The target is an RsbT co-antagonist protein RsbRD N-terminal domain-containing protein from Sphingobacterium.

Target sequence: MGLSFKKDVLMNWIEEIGKFLRIWTEGHDAFTEPTDPAVFEDAYEKFFEKSRTYFLNLSENELSAYLKTDLQIQQLHPLALTLLFDGLNATDGNQENLLRKAKFILNLAMAETASFAFQDYQYLAMIDNKLKSL

Starting binder sequence: NPRLNFLRKFFTKEEAADYLKSLIEIVEEFIEEEAAKGDSEETKENIEEGEDTLEELEEELEIVEEEISQ

Structure prediction before any mutation:
């Protein structure tokens, strides 16, 4: 079950995961070394109460069901970005899996909210560019 | 530059150039669509913002392409 009790709890959750995601969305750091994979594992546990392996093992139908039953609409985009940055960082053979799931969630979130911000087109182009090179 | 920093972390130079070219096309299409809507203050502002973004992307692409050629 998702984190969907009170409005202020959800807003605090959004603020906290936003702080995490801004590491990459703001481009503060030009470190060329891969991010420690534990960073993403900890994020999945902290924000979604699921392991990274849980997400890796979902079929498309299972992922769709999870998104619709376990998460609030406002949580879709942050999950998509977490999977995207995890996928871009991945050296363990899971890059394609993570990127395809990120793309699926991002398209769903945009459709469900009828929101097509330029930033989201940037992320979709990024995913497509990376998948093409695999 | 935040976008270049991000690209240097996760992308090869060739991937980054291809990505920037894709963004340039997206912004160019946006500008064309706004221009077709008419002549409101809102559309003028959107076009100006798009043109500013396009200039930034073209400069960034030039930097990346120079790095590839070296």
């Amino acid at each position: 079950m998702g984190l969907s009790f009170k409005k202020d709890v959800l807003m605090n959750w959004i603020e906290e995961i936003g702080k995490f995601l801004r590491i990459w969305t703001e481009g503060h750091d030009a470190f060329t070394e891969p991010t420690d994979p534990a960073v993403f594992e900890d994020a999945y546990e902290k924000f979604f109460e699921k392991s990274r392996t849980y997400f890796l093992n979902l079929s498309e139908n299972e992922l769709s069901a999870y998104l619709k039953t376990d998460l609030q609409i406002q949580q879709l985009h942050p999950l998509a970005l977490t999977l995207l940055f995890d996928g871009l960082n991945a050296t363990d053979g899971n890059q394609e899996n993570l990127l395809r799931k990120a793309k699926f969630i991002l398209n769903l979130a945009m459709a469900e909210t009828a929101s097509f911000a330029f930033q989201d087109y940037q992320y979709l182009a990024m995913i497509d560019n990376k998948l093409k090179s695999l | 530059n935040p976008r270049l920093n991000f690209l240097r972390k996760f992308f090869t130079k060739e991937e980054a150039a291809d990505y920037l070219k894709s963004l340039i096309e997206i912004v160019e299409e946006f500008i064309e669509e706004e221009a077709a809507k008419g002549d409101s203050e809102e559309t003028k502002e959107n076009i100006e913002e798009g043109e500013d973004t396009l200039e930034e992307l073209e400069e960034e692409l030039e930097i990346v392409e120079e790095e590839i050629s070296q």

All structures here are computed, and every statement about binding is a prediction from those models, not a measurement.

## Design 1

What does Y19A/F30Y/T53R, in the binder's second and third helices, do to the starting sequence?

Prediction: It is predicted to strengthen binding and becomes the parent sequence. Y19 lies against target A125 and M126 and hydrogen-bonds to the backbone of Q122, whereas the small A19 touches N129. Y30 reaches target F116 and R53 reaches F118, from positions that had no stable contact. Covering these aromatic rings may outweigh the lost tyrosine contacts, though no edit is tested alone.

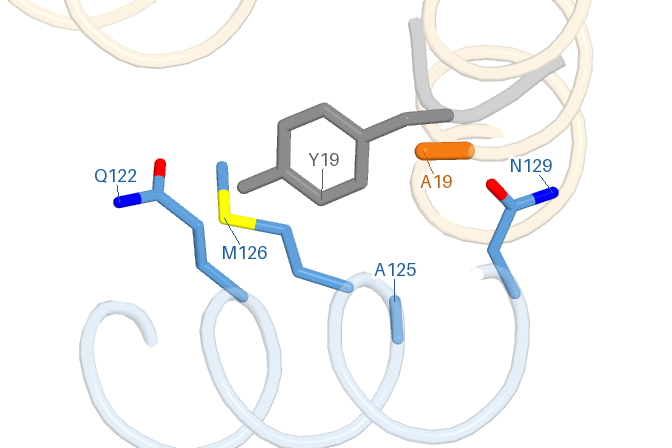
Y19A beside target Q122, A125, M126 and N129, with the old side chain gray, the new one orange and target residues blue. Throughout, dashed lines are the polar contacts of just the one model drawn; a bond that most other predictions lack is treated as absent in the text.

## Design 2

How does N5M/E15D, in the first and second helices, compare with the parent sequence?

Prediction: It scores far below. Binder position 5 only grazes target G27 either way. E15 forms a salt bridge with target K130 and a hydrogen bond with S133, and D15 loses both, keeping only a backbone hydrogen bond to N129. Aspartate has the same charge but is one carbon shorter, so reach probably matters.

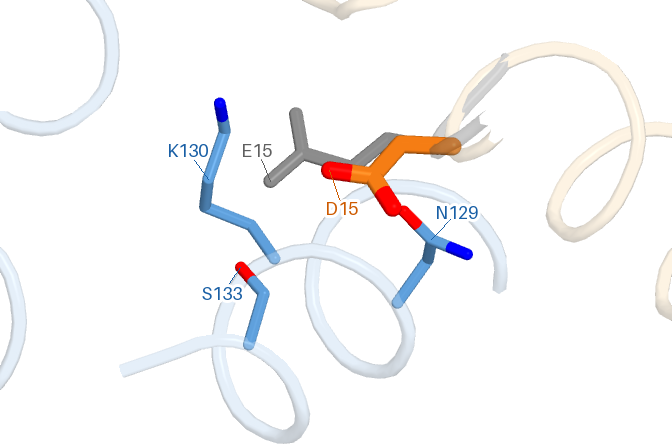
E15D with target N129, K130 and S133.

## Design 3

What follows from E15N/R53F, in the second and third helices?

Prediction: Predicted affinity is much lower, and the binder has no reliable placement. Neutral asparagine cannot reproduce E15's salt bridge to target K130, a plausible cause. The replacement of R53, which rests on target F118, may also contribute.

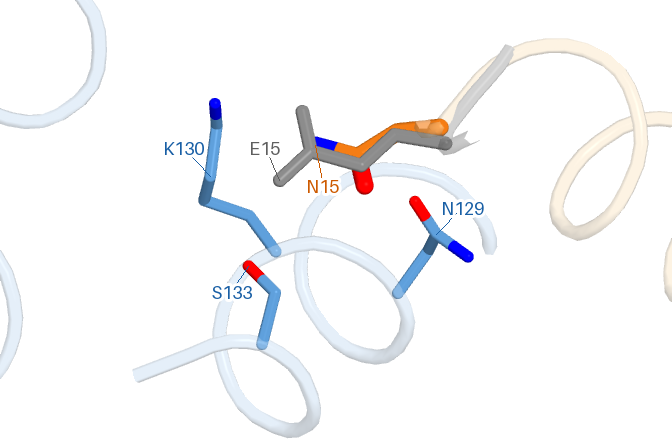
E15N, overlaid on the parent sequence's pose, with target N129, K130 and S133.

## Design 4

Does K9A/L23W, in the first and second helices, change predicted binding?

Prediction: It comes out far behind, with no trustworthy model of the complex. Alanine removes most of the side chain that K9 lays against target F31. L23 fits against target F118 and Q122, where tryptophan may be too bulky.

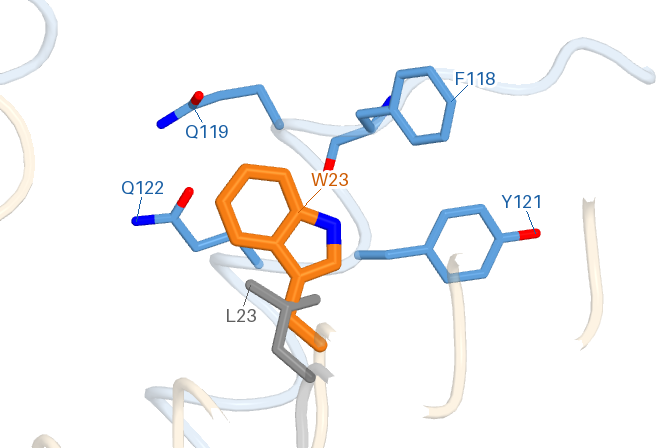
L23W with target F118, Q119, Y121 and Q122.

## Design 5

How does the binder fare with F10N/L23K, in the same two helices?

Prediction: These edits are predicted to weaken binding sharply, leaving its position uncertain. In the parent sequence, F10 contacts target W24, L88 and N89, and L23 contacts F118 and Q122. A polar amide and a charged amine probably suit these largely nonpolar surroundings poorly.

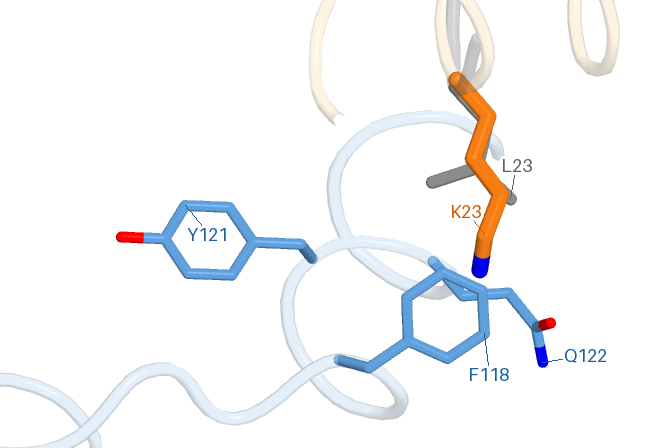
L23K, superposed on the parent sequence's pose, near target F118, Y121 and Q122.

## Design 6

What is the effect of K9R/D18G/R53T, one edit in each helix?

Prediction: It comes out about level, and the parent sequence stays. R9 keeps lysine's contact with target F31 and adds hydrogen bonds to T35 and the E33 backbone. G18 makes a backbone hydrogen bond to target N129, while binder E15 loses its own. T53 still touches F118, but binder Y30 and L57 leave target F116 and F118, respectively. Gains and losses may cancel.

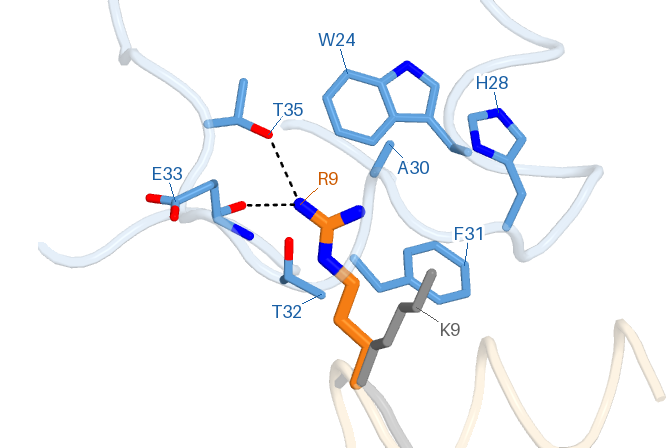
K9R among target residues including W24, F31, E33 and T35.

## Design 7

Where does R3M/D18V/L23Y, in the first two helices, stand against the parent sequence?

Prediction: It scores far below, and no dependable binding arrangement emerges. Methionine cannot replace R3's hydrogen bond to target Q122. Tyrosine brings a large ring with a polar tip to L23's place beside F118. D18 only brushes target N129, but valine there may also disfavor the helix.

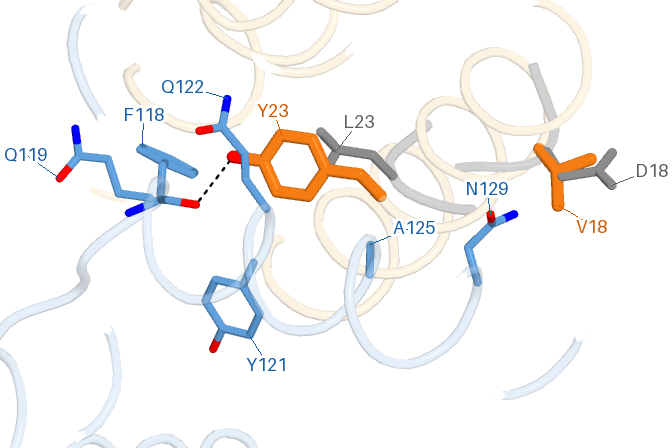
L23Y and D18V near target F118, Y121, Q122, A125 and N129.

## Design 8

What happens with R3L/D18G, in the first and second helices?

Prediction: Predicted affinity is lower. L3 still touches target Q122 but lacks arginine's hydrogen bond. G18 again takes over from E15 in backbone bonding to target N129. Binder L23 and L57 lose F118, although L23 gains Y121 and Y30 gains F118. The missing hydrogen bond and the rearranged packing could each explain the decline.

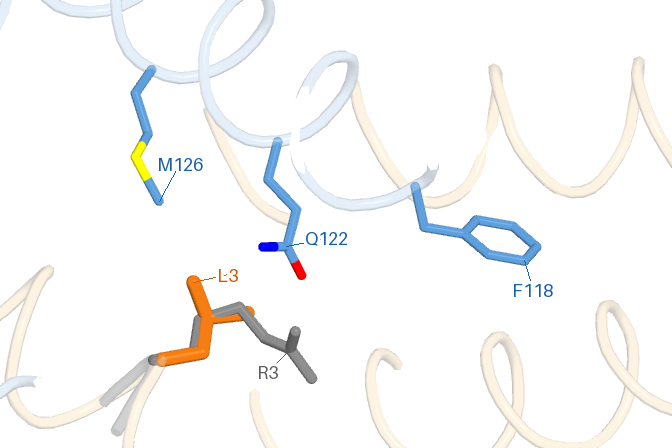
R3L with target F118, Q122 and M126.

## Design 9

How does K9R/S22Q, in the first and second helices, affect the prediction?

Prediction: It comes out far ahead and becomes the parent sequence. R9 retains target F31, adds W24 and hydrogen-bonds to T35. S22 hardly reaches target A125, but the longer Q22 packs against it and hydrogen-bonds to D128 and N129. Binder L23 also gains target Y121. K9R brought no net gain in design 6, which points toward Q22, although the differing companion edits prevent a clean attribution.

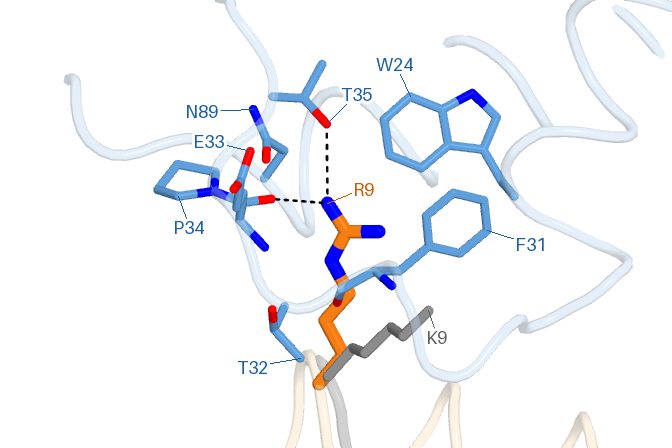
K9R with target W24, F31, T35 and their neighbors.

## Design 10

What does the model make of L20F/I26V, both in the second helix?

Prediction: The pair is predicted to weaken binding greatly, and the docking becomes unreliable. I26 contacts target F116 and Y121, and valine, a carbon smaller, may cover those rings less well. L20 has no lasting target contact, so any harm from phenylalanine could be indirect, perhaps through the binder's own packing.

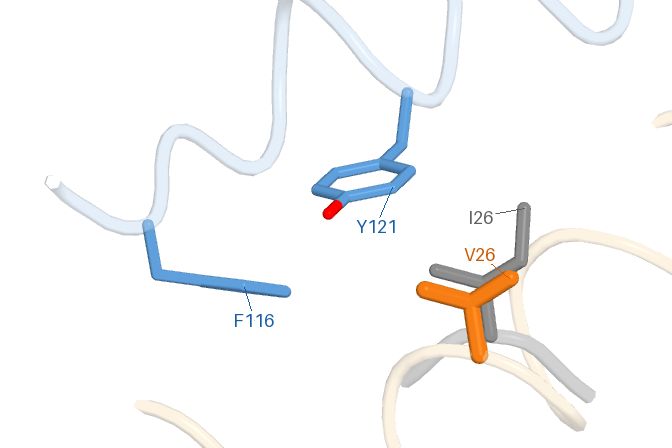
I26V with target F116 and Y121.

## Design 11

How does N5D/R9Q/E15Y, across the first two helices, compare?

Prediction: It falls far behind in the prediction, without a credible bound structure. In the parent sequence, N5 hydrogen-bonds to the target G27 backbone, R9 engages W24, F31 and T35, and E15 pairs with K130 and S133. Tyrosine removes the charge needed for the salt bridge, but the other edits could share responsibility.

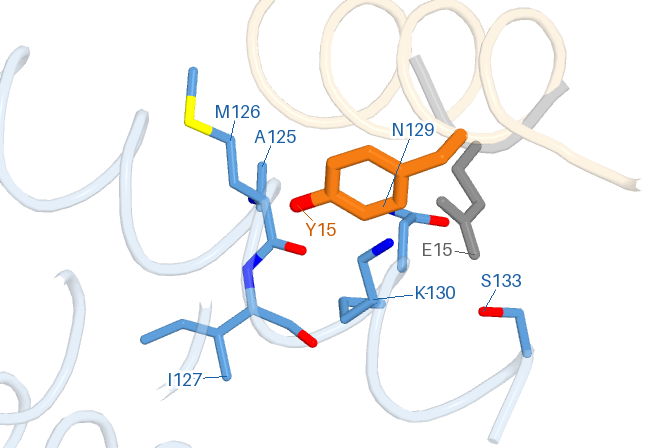
E15Y, placed on the parent sequence's pose, with target residues including N129, K130 and S133.

## Design 12

What results from R9Y/L23F/R53L, spread over all three helices?

Prediction: It scores below the parent sequence. Y9 keeps target F31 and engages E33, including a backbone hydrogen bond, but gives up W24 and T35. F23 retains leucine's partners, F118, Y121 and Q122, and L53 still touches F118. Nearby, binder I26 loses target F116 and L57 loses F118, while Y30 and E49 gain F118. A ring can evidently fit at position 23, though it may displace its neighbors.

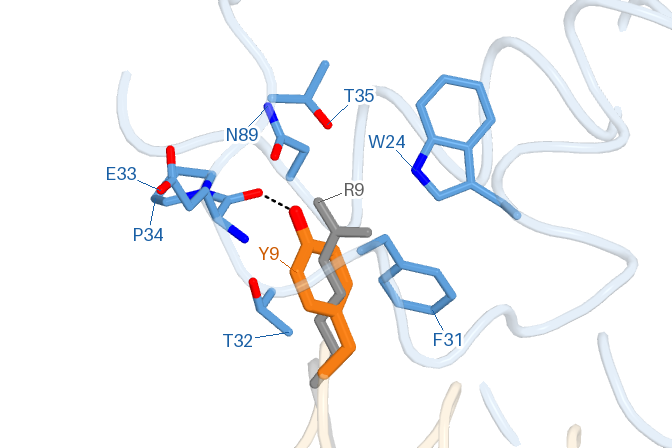
R9Y near target W24, F31, E33 and T35.

## Design 13

Does N5R/E15Q, in the first and second helices, shift the outcome?

Prediction: Predicted affinity is far lower, and the model cannot place the binder with confidence. Glutamine has glutamate's length without its charge, so it cannot form the salt bridge to target K130. Alongside design 2, this suggests that both length and charge matter. R5 also replaces the asparagine bonded to the target G27 backbone, so the cause is not isolated.

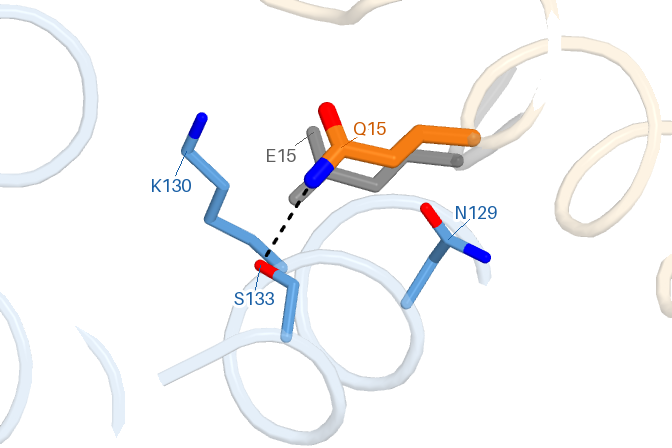
E15Q with target N129, K130 and S133.

## Design 14

What about F11L/D18G/E29A, in the first loop and second helix?

Prediction: It scores above the parent sequence and replaces it. L11 keeps target M126 and K130 but loses L88. G18 has less contact with target N129 than D18 did, and position 29 has no stable target contact before or after. Binder F6 trades target L88 for Y123, F10 gains F85, and R3 gains F118 while losing M126 and its hydrogen bond to Q122. The smaller leucine may let the first helix settle differently, but the contacts do not clearly explain the gain.

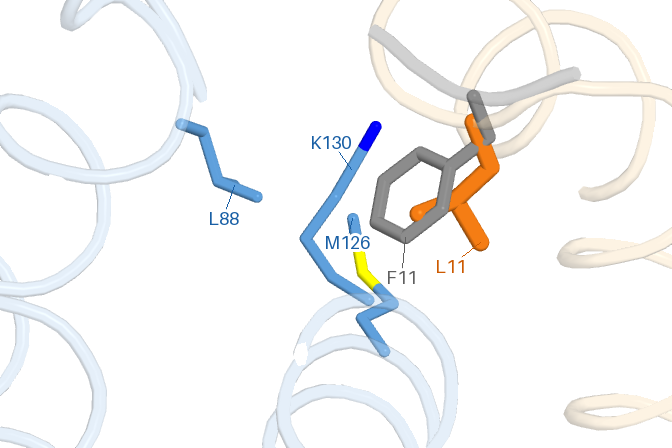
F11L with target L88, M126 and K130.

## Design 15

How do the edits E15T/L57E, in the second and third helices, fare?

Prediction: They are predicted to weaken binding. The short, neutral T15 touches target N129 but loses K130 and S133, and binder F10 loses its backbone hydrogen bond to K130. E57 gives up leucine's contact with target F118, a ring poorly matched to a carboxylate. Either edit could account for the drop.

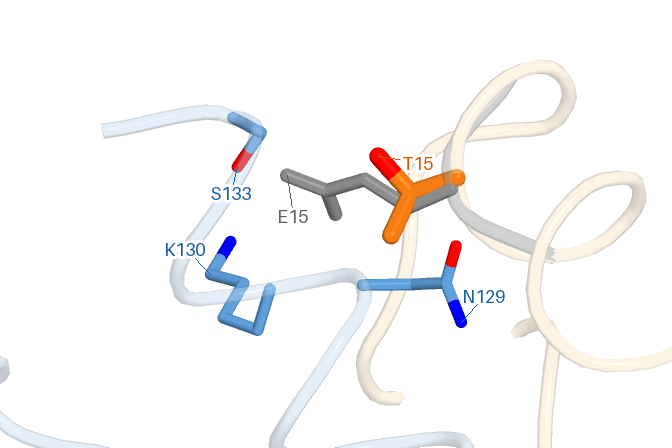
E15T beside target N129, K130 and S133.

## Design 16

What is expected of R9H/A19F/L23H, in the first two helices?

Prediction: It comes out far behind, with no convincing bound arrangement. In this parent sequence, R9 hydrogen-bonds to the target W24 backbone, which histidine may not reach. F19 restores bulk beside target A125. H23 puts a polar ring where leucine contacts target F118, Y121, Q122 and A125. Their separate effects are unknown.

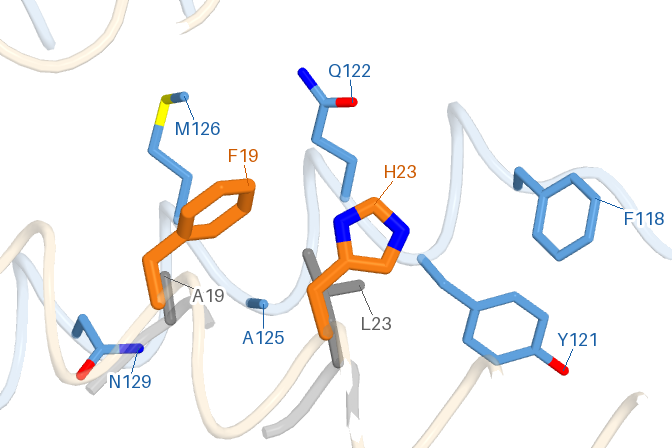
L23H and A19F near target F118, Y121, Q122, A125, M126 and N129.

## Design 17

How does Q22L/Y30L/R53E, in the second and third helices, measure up?

Prediction: Predicted affinity is much lower. L22 cannot make glutamine's hydrogen bonds to target D128 and N129, and only skims them and A125. L30 contacts Y121 instead of F116. E53 still touches F118, but binder R3 and L57 lose it, and I26 loses F116. Both the missing hydrogen bonds and the thinner aromatic coverage probably contribute.

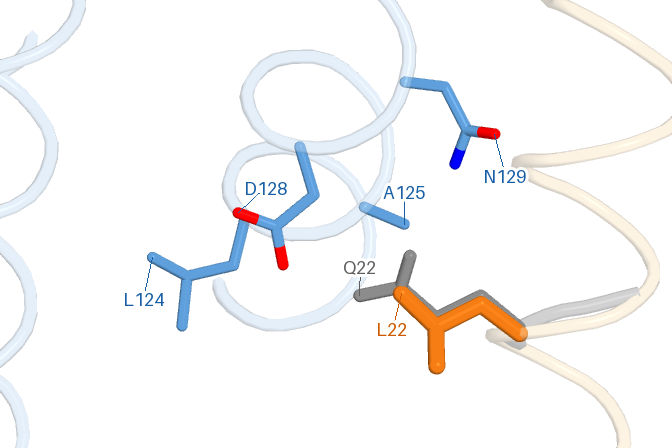
Q22L with target L124, A125, D128 and N129.

## The resulting binder

Design 14 is the best overall, carrying K9R/F11L/D18G/Y19A/S22Q/E29A/F30Y/T53R. It scores far above the starting sequence, and its interface is modeled with confidence.

Final sequence: NPRLNFLRRFLTKEEAAGALKQLIEIVEAYIEEEAAKGDSEETKENIEEGEDRLEELEEELEIVEEEISQ

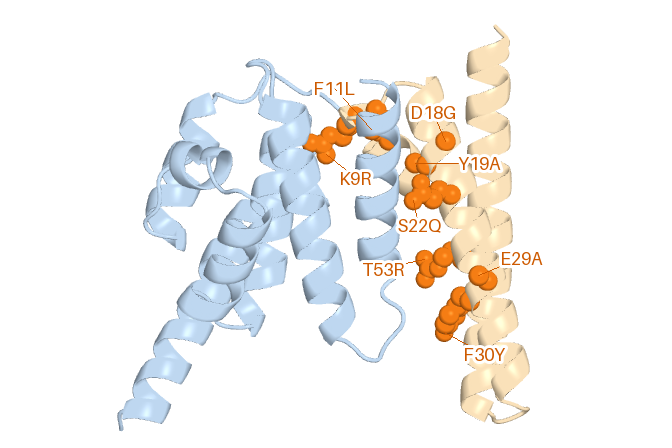
The final complex, with the target pale blue, the binder pale orange and side chains that differ from the start as orange spheres.

## What the target wants

The predictions favor nonpolar coverage of two target regions. Binder F6, L7, F10 and L11 gather around target M126, with the phenylalanines reaching F85, L88 and Y123. Binder L23, I26, V27, Y30 and L57 cover target F116, F118 and Y121, helped by R3 and R53. Leucine is preferred at position 23, and small alanine is retained at 19, facing target A125.

They also favor polar side chains with enough reach: E15 for target K130 and S133, Q22 for D128 and N129, and R9 for the region around W24.

The changes to avoid, by these predictions, are shortening or neutralizing E15, placing bulky or polar residues at 23, introducing polarity at 10 or 57, and removing the hydrogen-bonding group at 22. Every design combines edits, so these preferences are inferences, best supported at positions 15 and 23, where every replacement tried belongs to a design with lower predicted affinity.